A small protein offers an antibody little surface to hold, and around the active-site cysteines of this target, oily side chains sit close to charged ones. The chemical problem is to cover the first kind while leaving the second with water or a polar partner. The target is Glutaredoxin 1 from Alphaproteobacteria, and the binder is an antibody Fv.

Target sequence: MYDIYTRPNCVWCVRAKDLLSRKGIKFNDLDITNDDLRNDLKSKAPGIKTIPQIFMNGKRIGDYNDLVEHLKITNKI

Starting binder: VH: EVQLQQSGPELEKPGASVKISCKASGYTITDYAMNWVKQSNGKSLEWIGNIYPSINYKSYNQKFKGRATLTVDKSSSTAYMQLKSLTSEDSAVYYCARLPHTSPQPDYWGQGTTLTVSS VL: DIQMTQSPASLSASVGETVTITCRASKNIDNHLAWYQQKQGKSPQLLVYNAKNLAEGVPSRFSGSGSGTQFSLKINSLQPEDFGSYYCQHEYDSTLTFGGGTKLEIK

Modelled complex:
């Protein structure tokens, strides 16, 4: 299960969601304007300051570029 | 081969509307995002907006919100950018550009469409 | 809106030289900064995304750096094909503002 931590008005967040959607991959959109989700992200990725951040089954994949590389390695793209 | 073929030059008067087309061949137009860019005086670049058909999402530069409309017609494999309430400041070259899945860079650009707005 | 201040506006250099173009954002844009190259009569082409990542097919003599509000594009050992115009653009929000451009001319 993919989780994407996002913010409003985020170009790369839209691109990440579009990429997963076009490949039929389900994901959760975790908007960090919710303080609980923002704190959850800080706990899971301390020191990381950029959005989006993508996780698969709780394991951090990284940003958009890391998602692309991950999907290439797993033969999903 | 992927190709984006834009409509020809447009000449319009202030207050009119224009609709620029971008015909895609070599791929299914609804599978990729389409971006639109304005270039004034051969140097000033402005992003007009983008359309993401897969997630039913459109986003516009605030300067163009309310005046620009982006659409995609799957049956004709054509993307459109409509711009209304034209002024002389809209005189520019307009580009469509496809965004690939595996890279954030546009991989194919249309040839550009020159719009001239004069009284 | 986020303003992008690009400098210099023009630059003359010889083949083999190293040049640096800078771009400053009016607010923190994280790493969401792209660099484009545009040759005369051609459409723009992406060089760098997310501040530091080279686009596919871009020679390694190009490098991007920076985060937050201050960014640079460095071109080592200029080649004849590198002359043209360069633009930064933020991709932080939907305003997607470009810098004013830098024209790189042969000396």
């Amino acid at each position: 299960m993919y989780d994407i931590y996002t913010r409003p008005n985020c170009v790369w967040c839209v691109r990440a969601k579009d990429l997963l959607s076009r490949k039929g991959i389900k994901f959760n959109d975790l908007d960090i304007t919710n303080d609980d989700l923002r704190n959850d992200l800080k706990s899971k990725a301390p020191g990381i300051k950029t959005i989006p951040q993508i996780f698969m089954n709780g394991k951090r994949i990284g940003d958009y570029n890391d998602l692309v590389e991950h999907l290439k390695i797993t033969n999903k793209i | 081969e992927v190709q984006l073929q834009q409509s020809g030059p447009e000449l319009e008067k202030p207050g009119a509307s224009v609709k620029i087309s971008c015909k895609a061949s070599g791929y299914t137009i609804t599978d990729y995002a389409m971006n639109w860019v304005k270039q004034s005086n051969g140097k000033s670049l402005e992003w007009i907006g983008n359309i993401y058909p897969s997630i039913n999402y459109k986003s516009y530069n605030q300067k163009f919100k309310g005046r620009a409309t982006l659409t995609v017609d799957k049956s004709s494999s054509t993307a459109y950018m409509q711009l209304k309430s034209l002024t002389s400041e809209d005189s520019a070259v307009y580009y469509c550009a496809r965004l690939p899945h595996t890279s954030p860079q546009p991989d194919y650009w249309g040839q550009g469409t020159t719009l001239t707005v004069s009284s | 809106d986020i303003q992008m201040t690009q400098s210099p506006a023009s630059l003359s250099a010889s083949v083999g030289e190293t040049v640096t173009i800078t771009c400053r954002a009016s607010k923190n844009i994280d790493n969401h900064l792209a660099w484009y190259q545009q040759k005369q009569g051609k459409s723009p082409q992406l060089l760098v995304y997310n501040a530091k990542n080279l686009a596919e097919g871009v020679p390694s003599r190009f490098s991007g750096s920076g985060s937050g509000t201050q960014f640079s594009l460095k071109i080592n050992s200029l080649q004849p094909e590198d002359f043209g115009s360069y633009y930064c653009q933020h991709e932080y929000d939907s305003t997607l503002t470009f810098g004013g451009g830098t024209k790189l001319e042969i000396k």

Every structure here is computed, and every verdict on binding comes from assessing those models, with nothing measured.

Heavy-chain residues carry H:, light-chain residues carry L:, and target residues have no prefix. Numbering runs sequentially along each chain, without an antibody numbering scheme. The CDRs are the antibody's binding loops. Each design is made from, and compared with, the best so far, called the parent sequence. The first parent is the starting binder, which the modelling cannot place reliably on the target.

## Design 1

What does L:N31->S do in CDR-L1?

Prediction: Expected binding is about the same. The serine, smaller than asparagine but still polar, finds no consistent partner on the target. The parent sequence stays.

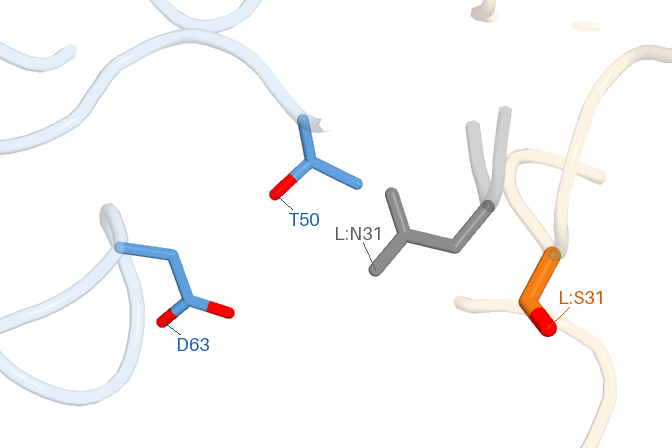
L:N31->S with target residues T50 and D63; in the close-ups, the old side chain is gray, the new one orange and the target's residues blue. Here and below, any dashes link polar atoms that lie close in one sampled model; the text counts only contacts that most of the models share.

## Design 2

How does H:I55->Q, in CDR-H2, fare?

Prediction: It comes out behind in the prediction. A branched hydrocarbon gives way to a polar amide, but neither version has a dependable placement, so contacts cannot explain the loss. The mutation is dropped.

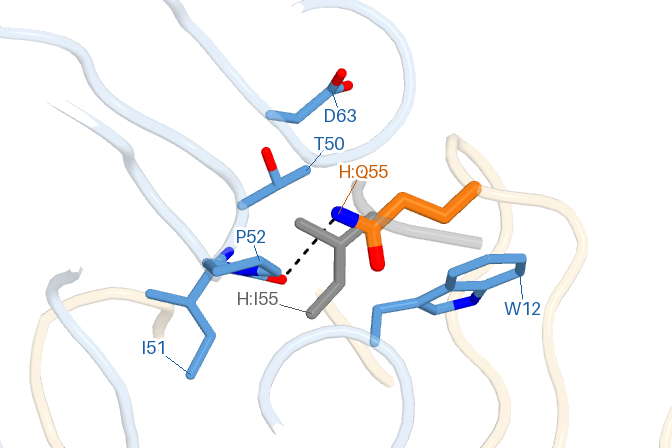
H:I55->Q with target residues W12, T50, I51, P52 and D63, the old binder laid onto the new pose.

## Design 3

What happens when H:Y57->W in CDR-H2 is combined with L:S94->D in CDR-L3?

Prediction: Predicted binding hardly changes. With a larger ring and an added negative charge, the binder's position is still uncertain, and we learn little about either residue. Neither mutation is kept.

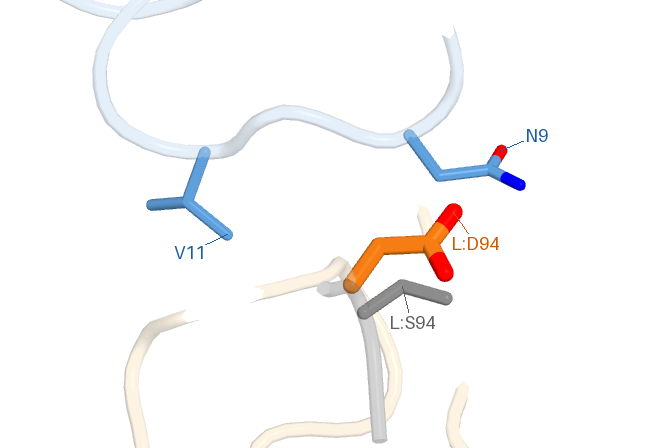
L:S94->D with target residues N9 and V11.

## Design 4

What follows from H:H101->T in CDR-H3 together with L:D93->T in CDR-L3?

Prediction: This is a better predicted binder. Where the parent had no reliable placement, H:T101 now rests against L19, hydrogen-bonds to R22 and bonds through its backbone to Y64, while L:T93 lies against N9.

Threonine offers a methyl group and a hydroxyl in little space, which may suit such mixed surroundings. The mutations arrive together, so neither can take the credit alone. Both enter the parent sequence.

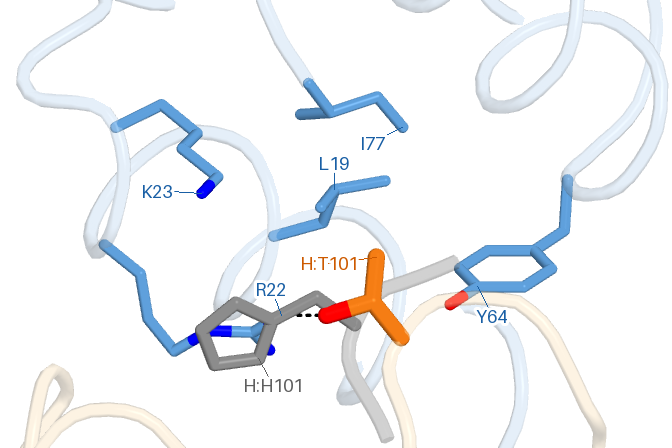
H:H101->T with target residues L19, R22, K23, Y64 and I77.

## Design 5

What is the effect of H:P104->S in CDR-H3?

Prediction: Predicted binding is much stronger. The proline lay against W12, whereas the serine has no lasting contact, so the gain seems to arise elsewhere. H:T101 gives up its hydrogen bond to R22 and settles against R15. R15 loses a hydrogen bond to the backbone of H:P100 but gains a salt bridge with L:E91.

Proline restricts the backbone, and removing it may let the loop and its neighbours fit better around R15. The mutation is carried forward.

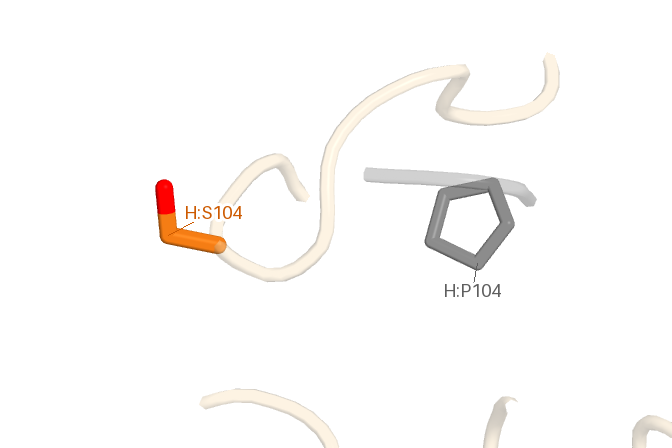
H:P104->S, the old binder laid onto the new pose, with no target residue close enough to draw.

## Design 6

How does the interface respond to L:S94->N?

Prediction: The design falls far behind in the prediction. In the parent, the backbone of L:S94 hydrogen-bonds to N9, in a target loop. With asparagine, the model no longer places the binder with confidence.

Asparagine has the same backbone groups, so its side chain may fit poorly here or alter the shape of CDR-L3. The serine stays.

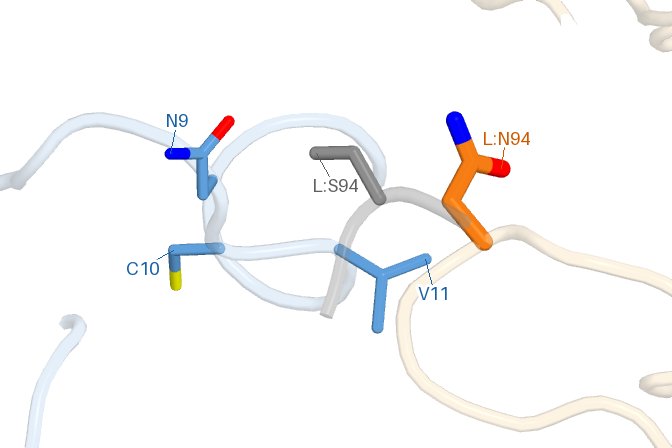
L:S94->N with target residues N9, C10 and V11.

## Design 7

What comes of pairing H:I55->E with L:S94->L?

Prediction: The pair is expected to reduce affinity greatly. H:I55 sat against K17 and D18, and the glutamate makes no persistent contact. Nearby, H:S54 loses its hydrogen bonds to S21 and the backbone of R22, and bonds through its own backbone to D18. H:P53 now meets R22, and H:Y57 meets K17. L:L94 keeps the backbone bond to N9 and adds packing against N9, C10, V11 and V14.

A negative charge beside D18 could disturb CDR-H2, but the two mutations are not separated, and extra contacts do not clear the leucine of blame. Both are discarded.

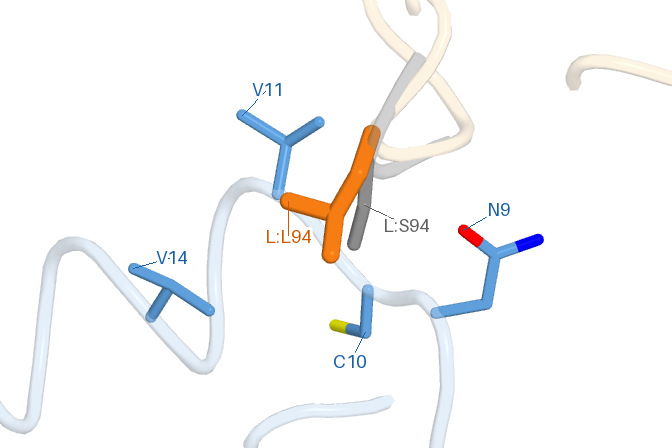
L:S94->L with target residues N9, C10, V11 and V14.

## Design 8

What does H:Y52->G do in CDR-H2?

Prediction: Predicted binding is far weaker. The tyrosine spans V14, R15 and D18 on the face of a target helix, and with glycine no trustworthy pose remains.

An aromatic ring can cover both a valine and the hydrocarbon stems of charged residues. Glycine removes that cover and makes the loop more flexible, and either change could contribute. The parent sequence is retained.

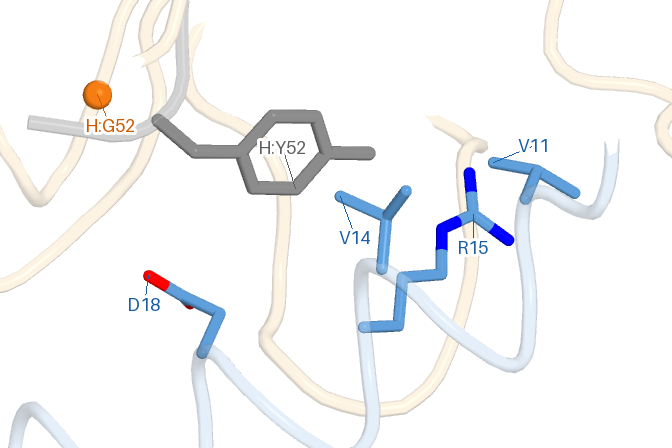
H:Y52->G with target residues V11, V14, R15 and D18, the variant laid onto the earlier design's pose.

## Design 9

How does H:I55->A compare with the parent sequence?

Prediction: It is a much poorer predicted binder. The isoleucine leaned on K17 and D18, while the alanine version cannot be placed reliably.

Alanine is nonpolar too, but probably too short to reach them. Together with the glutamine and glutamate designs, this suggests that the position needs nonpolar bulk, even beside charged residues. The isoleucine stays.

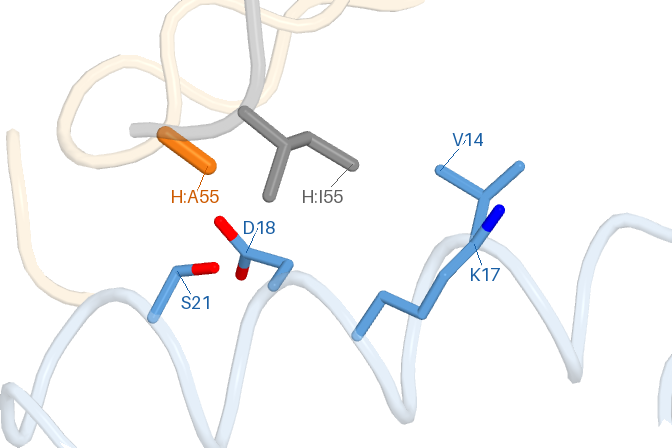
H:I55->A with target residues V14, K17, D18 and S21.

## Design 10

What happens with L:S94->E?

Prediction: The mutation is expected to enhance affinity. The glutamate preserves serine's backbone hydrogen bond to N9 and adds packing against N9, C10 and V14.

Its flexible stem may lie along this patch while leaving the tip in polar surroundings. Leucine also packed here, but its accompanying mutation prevents a fair comparison. L:E94 joins the parent sequence.

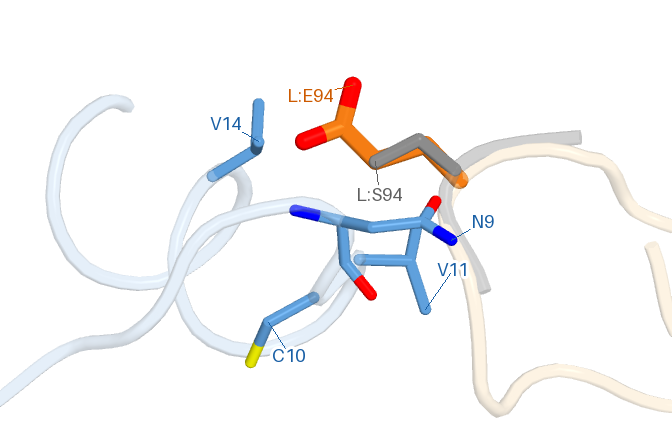
L:S94->E with target residues N9, C10, V11 and V14.

## Design 11

What does H:A33->G change in CDR-H1?

Prediction: The design is about level with its parent in predicted binding. The alanine had no regular contact, and the glycine only grazes D18. Elsewhere, H:Y52 gains a hydrogen bond to R15 and the backbone of H:T101 gains one to Y64, while L:E94 loses its packing on V14. These shifts may roughly cancel, and the mutation is not kept.

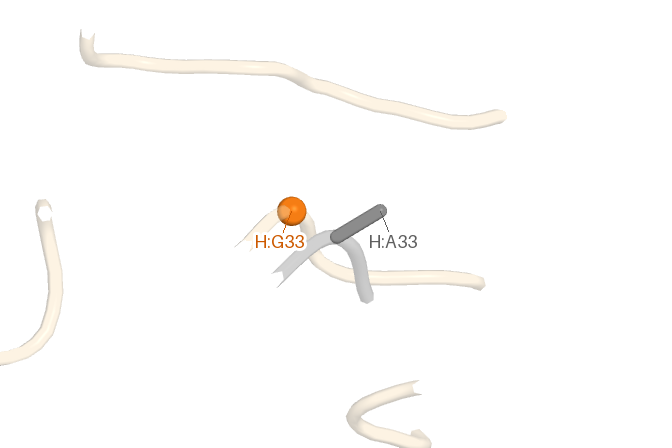
H:A33->G, with no target residue close enough to draw.

## Design 12

How does L:D30->N, in CDR-L1, fare?

Prediction: Predicted binding is stronger. The aspartate only brushed T50, and the asparagine has no consistent contact, so direct contacts do not explain the gain. The swap removes a negative charge with little change of shape, which might help at the edge of the interface. It is carried forward.

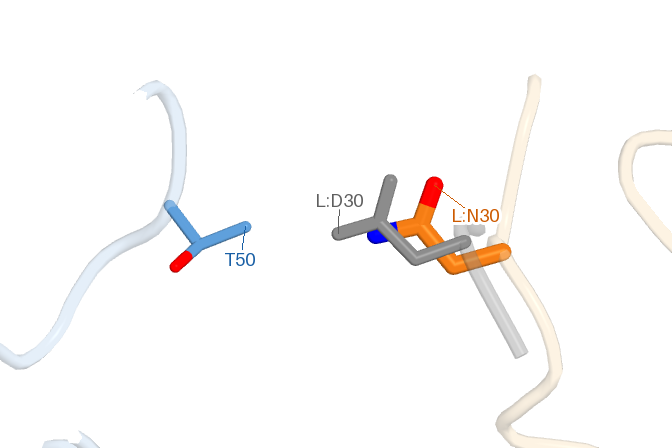
L:D30->N with target residue T50.

## Design 13

What is the effect of L:E94->N?

Prediction: This is a far poorer predicted binder. In the current parent, L:E94 packs against N9, C10 and V14, bonds through its backbone to N9, and also hydrogen-bonds to the backbone of N9 and C10. With asparagine, the placement becomes uncertain, as in design 6.

A carboxylate is a good acceptor for backbone NH groups, and the shorter, neutral amide may be unable to take its place. Length cannot be the whole reason, since the still smaller serine supported a pose. The glutamate stays.

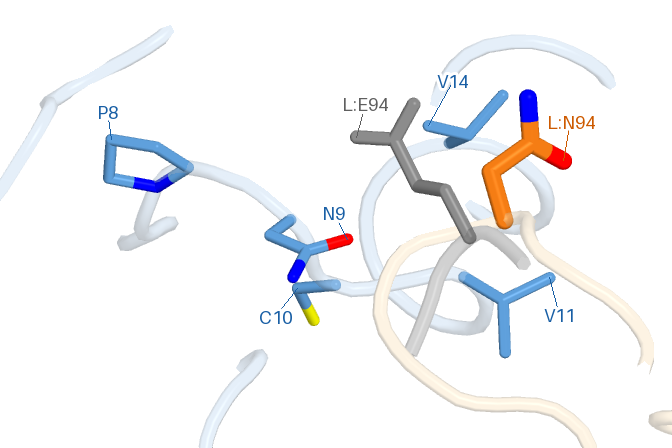
L:E94->N with target residues P8, N9, C10, V11 and V14, the variant laid onto the earlier design's pose.

## Design 14

What follows from L:L96->I in CDR-L3?

Prediction: Predicted binding is much weaker. The leucine rests on V11, and the isoleucine holds no stable contact with the target.

The two have the same atoms, but isoleucine branches closer to the backbone. Shape therefore seems to matter beside V11, beyond simply being hydrophobic. The mutation is dropped.

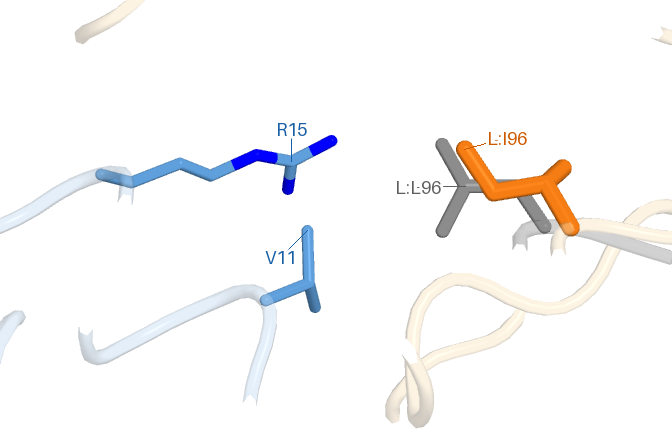
L:L96->I with target residues V11 and R15.

## Design 15

What does H:Y52->G do in the current parent sequence?

Prediction: It comes out far behind in the prediction, as in design 8. The packing against V14, R15 and D18 goes, and with it any dependable placement. The light-chain mutations adopted since then do not appear to compensate for the missing ring. The tyrosine stays.

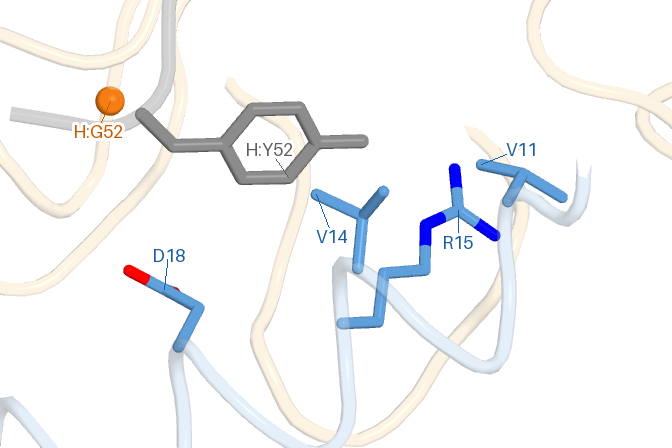
H:Y52->G with target residues V11, V14, R15 and D18, the variant laid onto the earlier design's pose.

## The resulting binder

The best overall is design 12, which carries H:H101->T, H:P104->S, L:D30->N, L:D93->T and L:S94->E. Its predicted binding is far stronger than that of the starting binder, and its interface is modelled with confidence.

Final sequence: VH: EVQLQQSGPELEKPGASVKISCKASGYTITDYAMNWVKQSNGKSLEWIGNIYPSINYKSYNQKFKGRATLTVDKSSSTAYMQLKSLTSEDSAVYYCARLPTTSSQPDYWGQGTTLTVSS VL: DIQMTQSPASLSASVGETVTITCRASKNINNHLAWYQQKQGKSPQLLVYNAKNLAEGVPSRFSGSGSGTQFSLKINSLQPEDFGSYYCQHEYTETLTFGGGTKLEIK

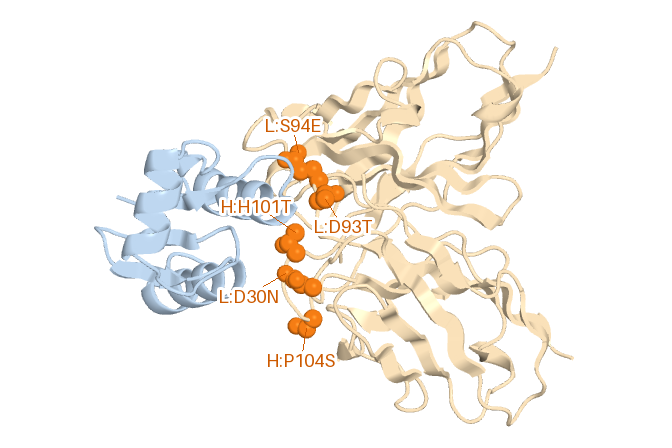
The whole final complex, with the target pale blue, the binder pale orange and side chains that differ from the start as orange spheres.

## What this target wants

Along the helix running from V11 to R22, the predictions favor well-shaped nonpolar cover: the aromatic H:Y52 over V14, R15 and D18, the bulky H:I55 against D18, and leucine at L:96 against V11. At the neighbouring loop, they favor glutamate at L:94, which packs against N9 and C10 and bonds to their backbone.

Other modelled contacts complete the interface, though none was tested alone. L:E91 forms a salt bridge with R15, and its backbone joins L:H32 in hydrogen-bonding to W12. H:S54 bonds to S21 and the backbone of R22, and the backbone of H:D31 bonds to R22. H:Y57 covers V14, and H:T102 covers V68. The threonines introduced as a pair also take part, H:T101 with R15 and Y64, and L:T93 with N9.

Away from direct contact, the predictions favor serine over proline at H:104 and asparagine over aspartate at L:30. They disfavor glycine at H:52, small or polar replacements at H:55, asparagine at L:94 and isoleucine at L:96.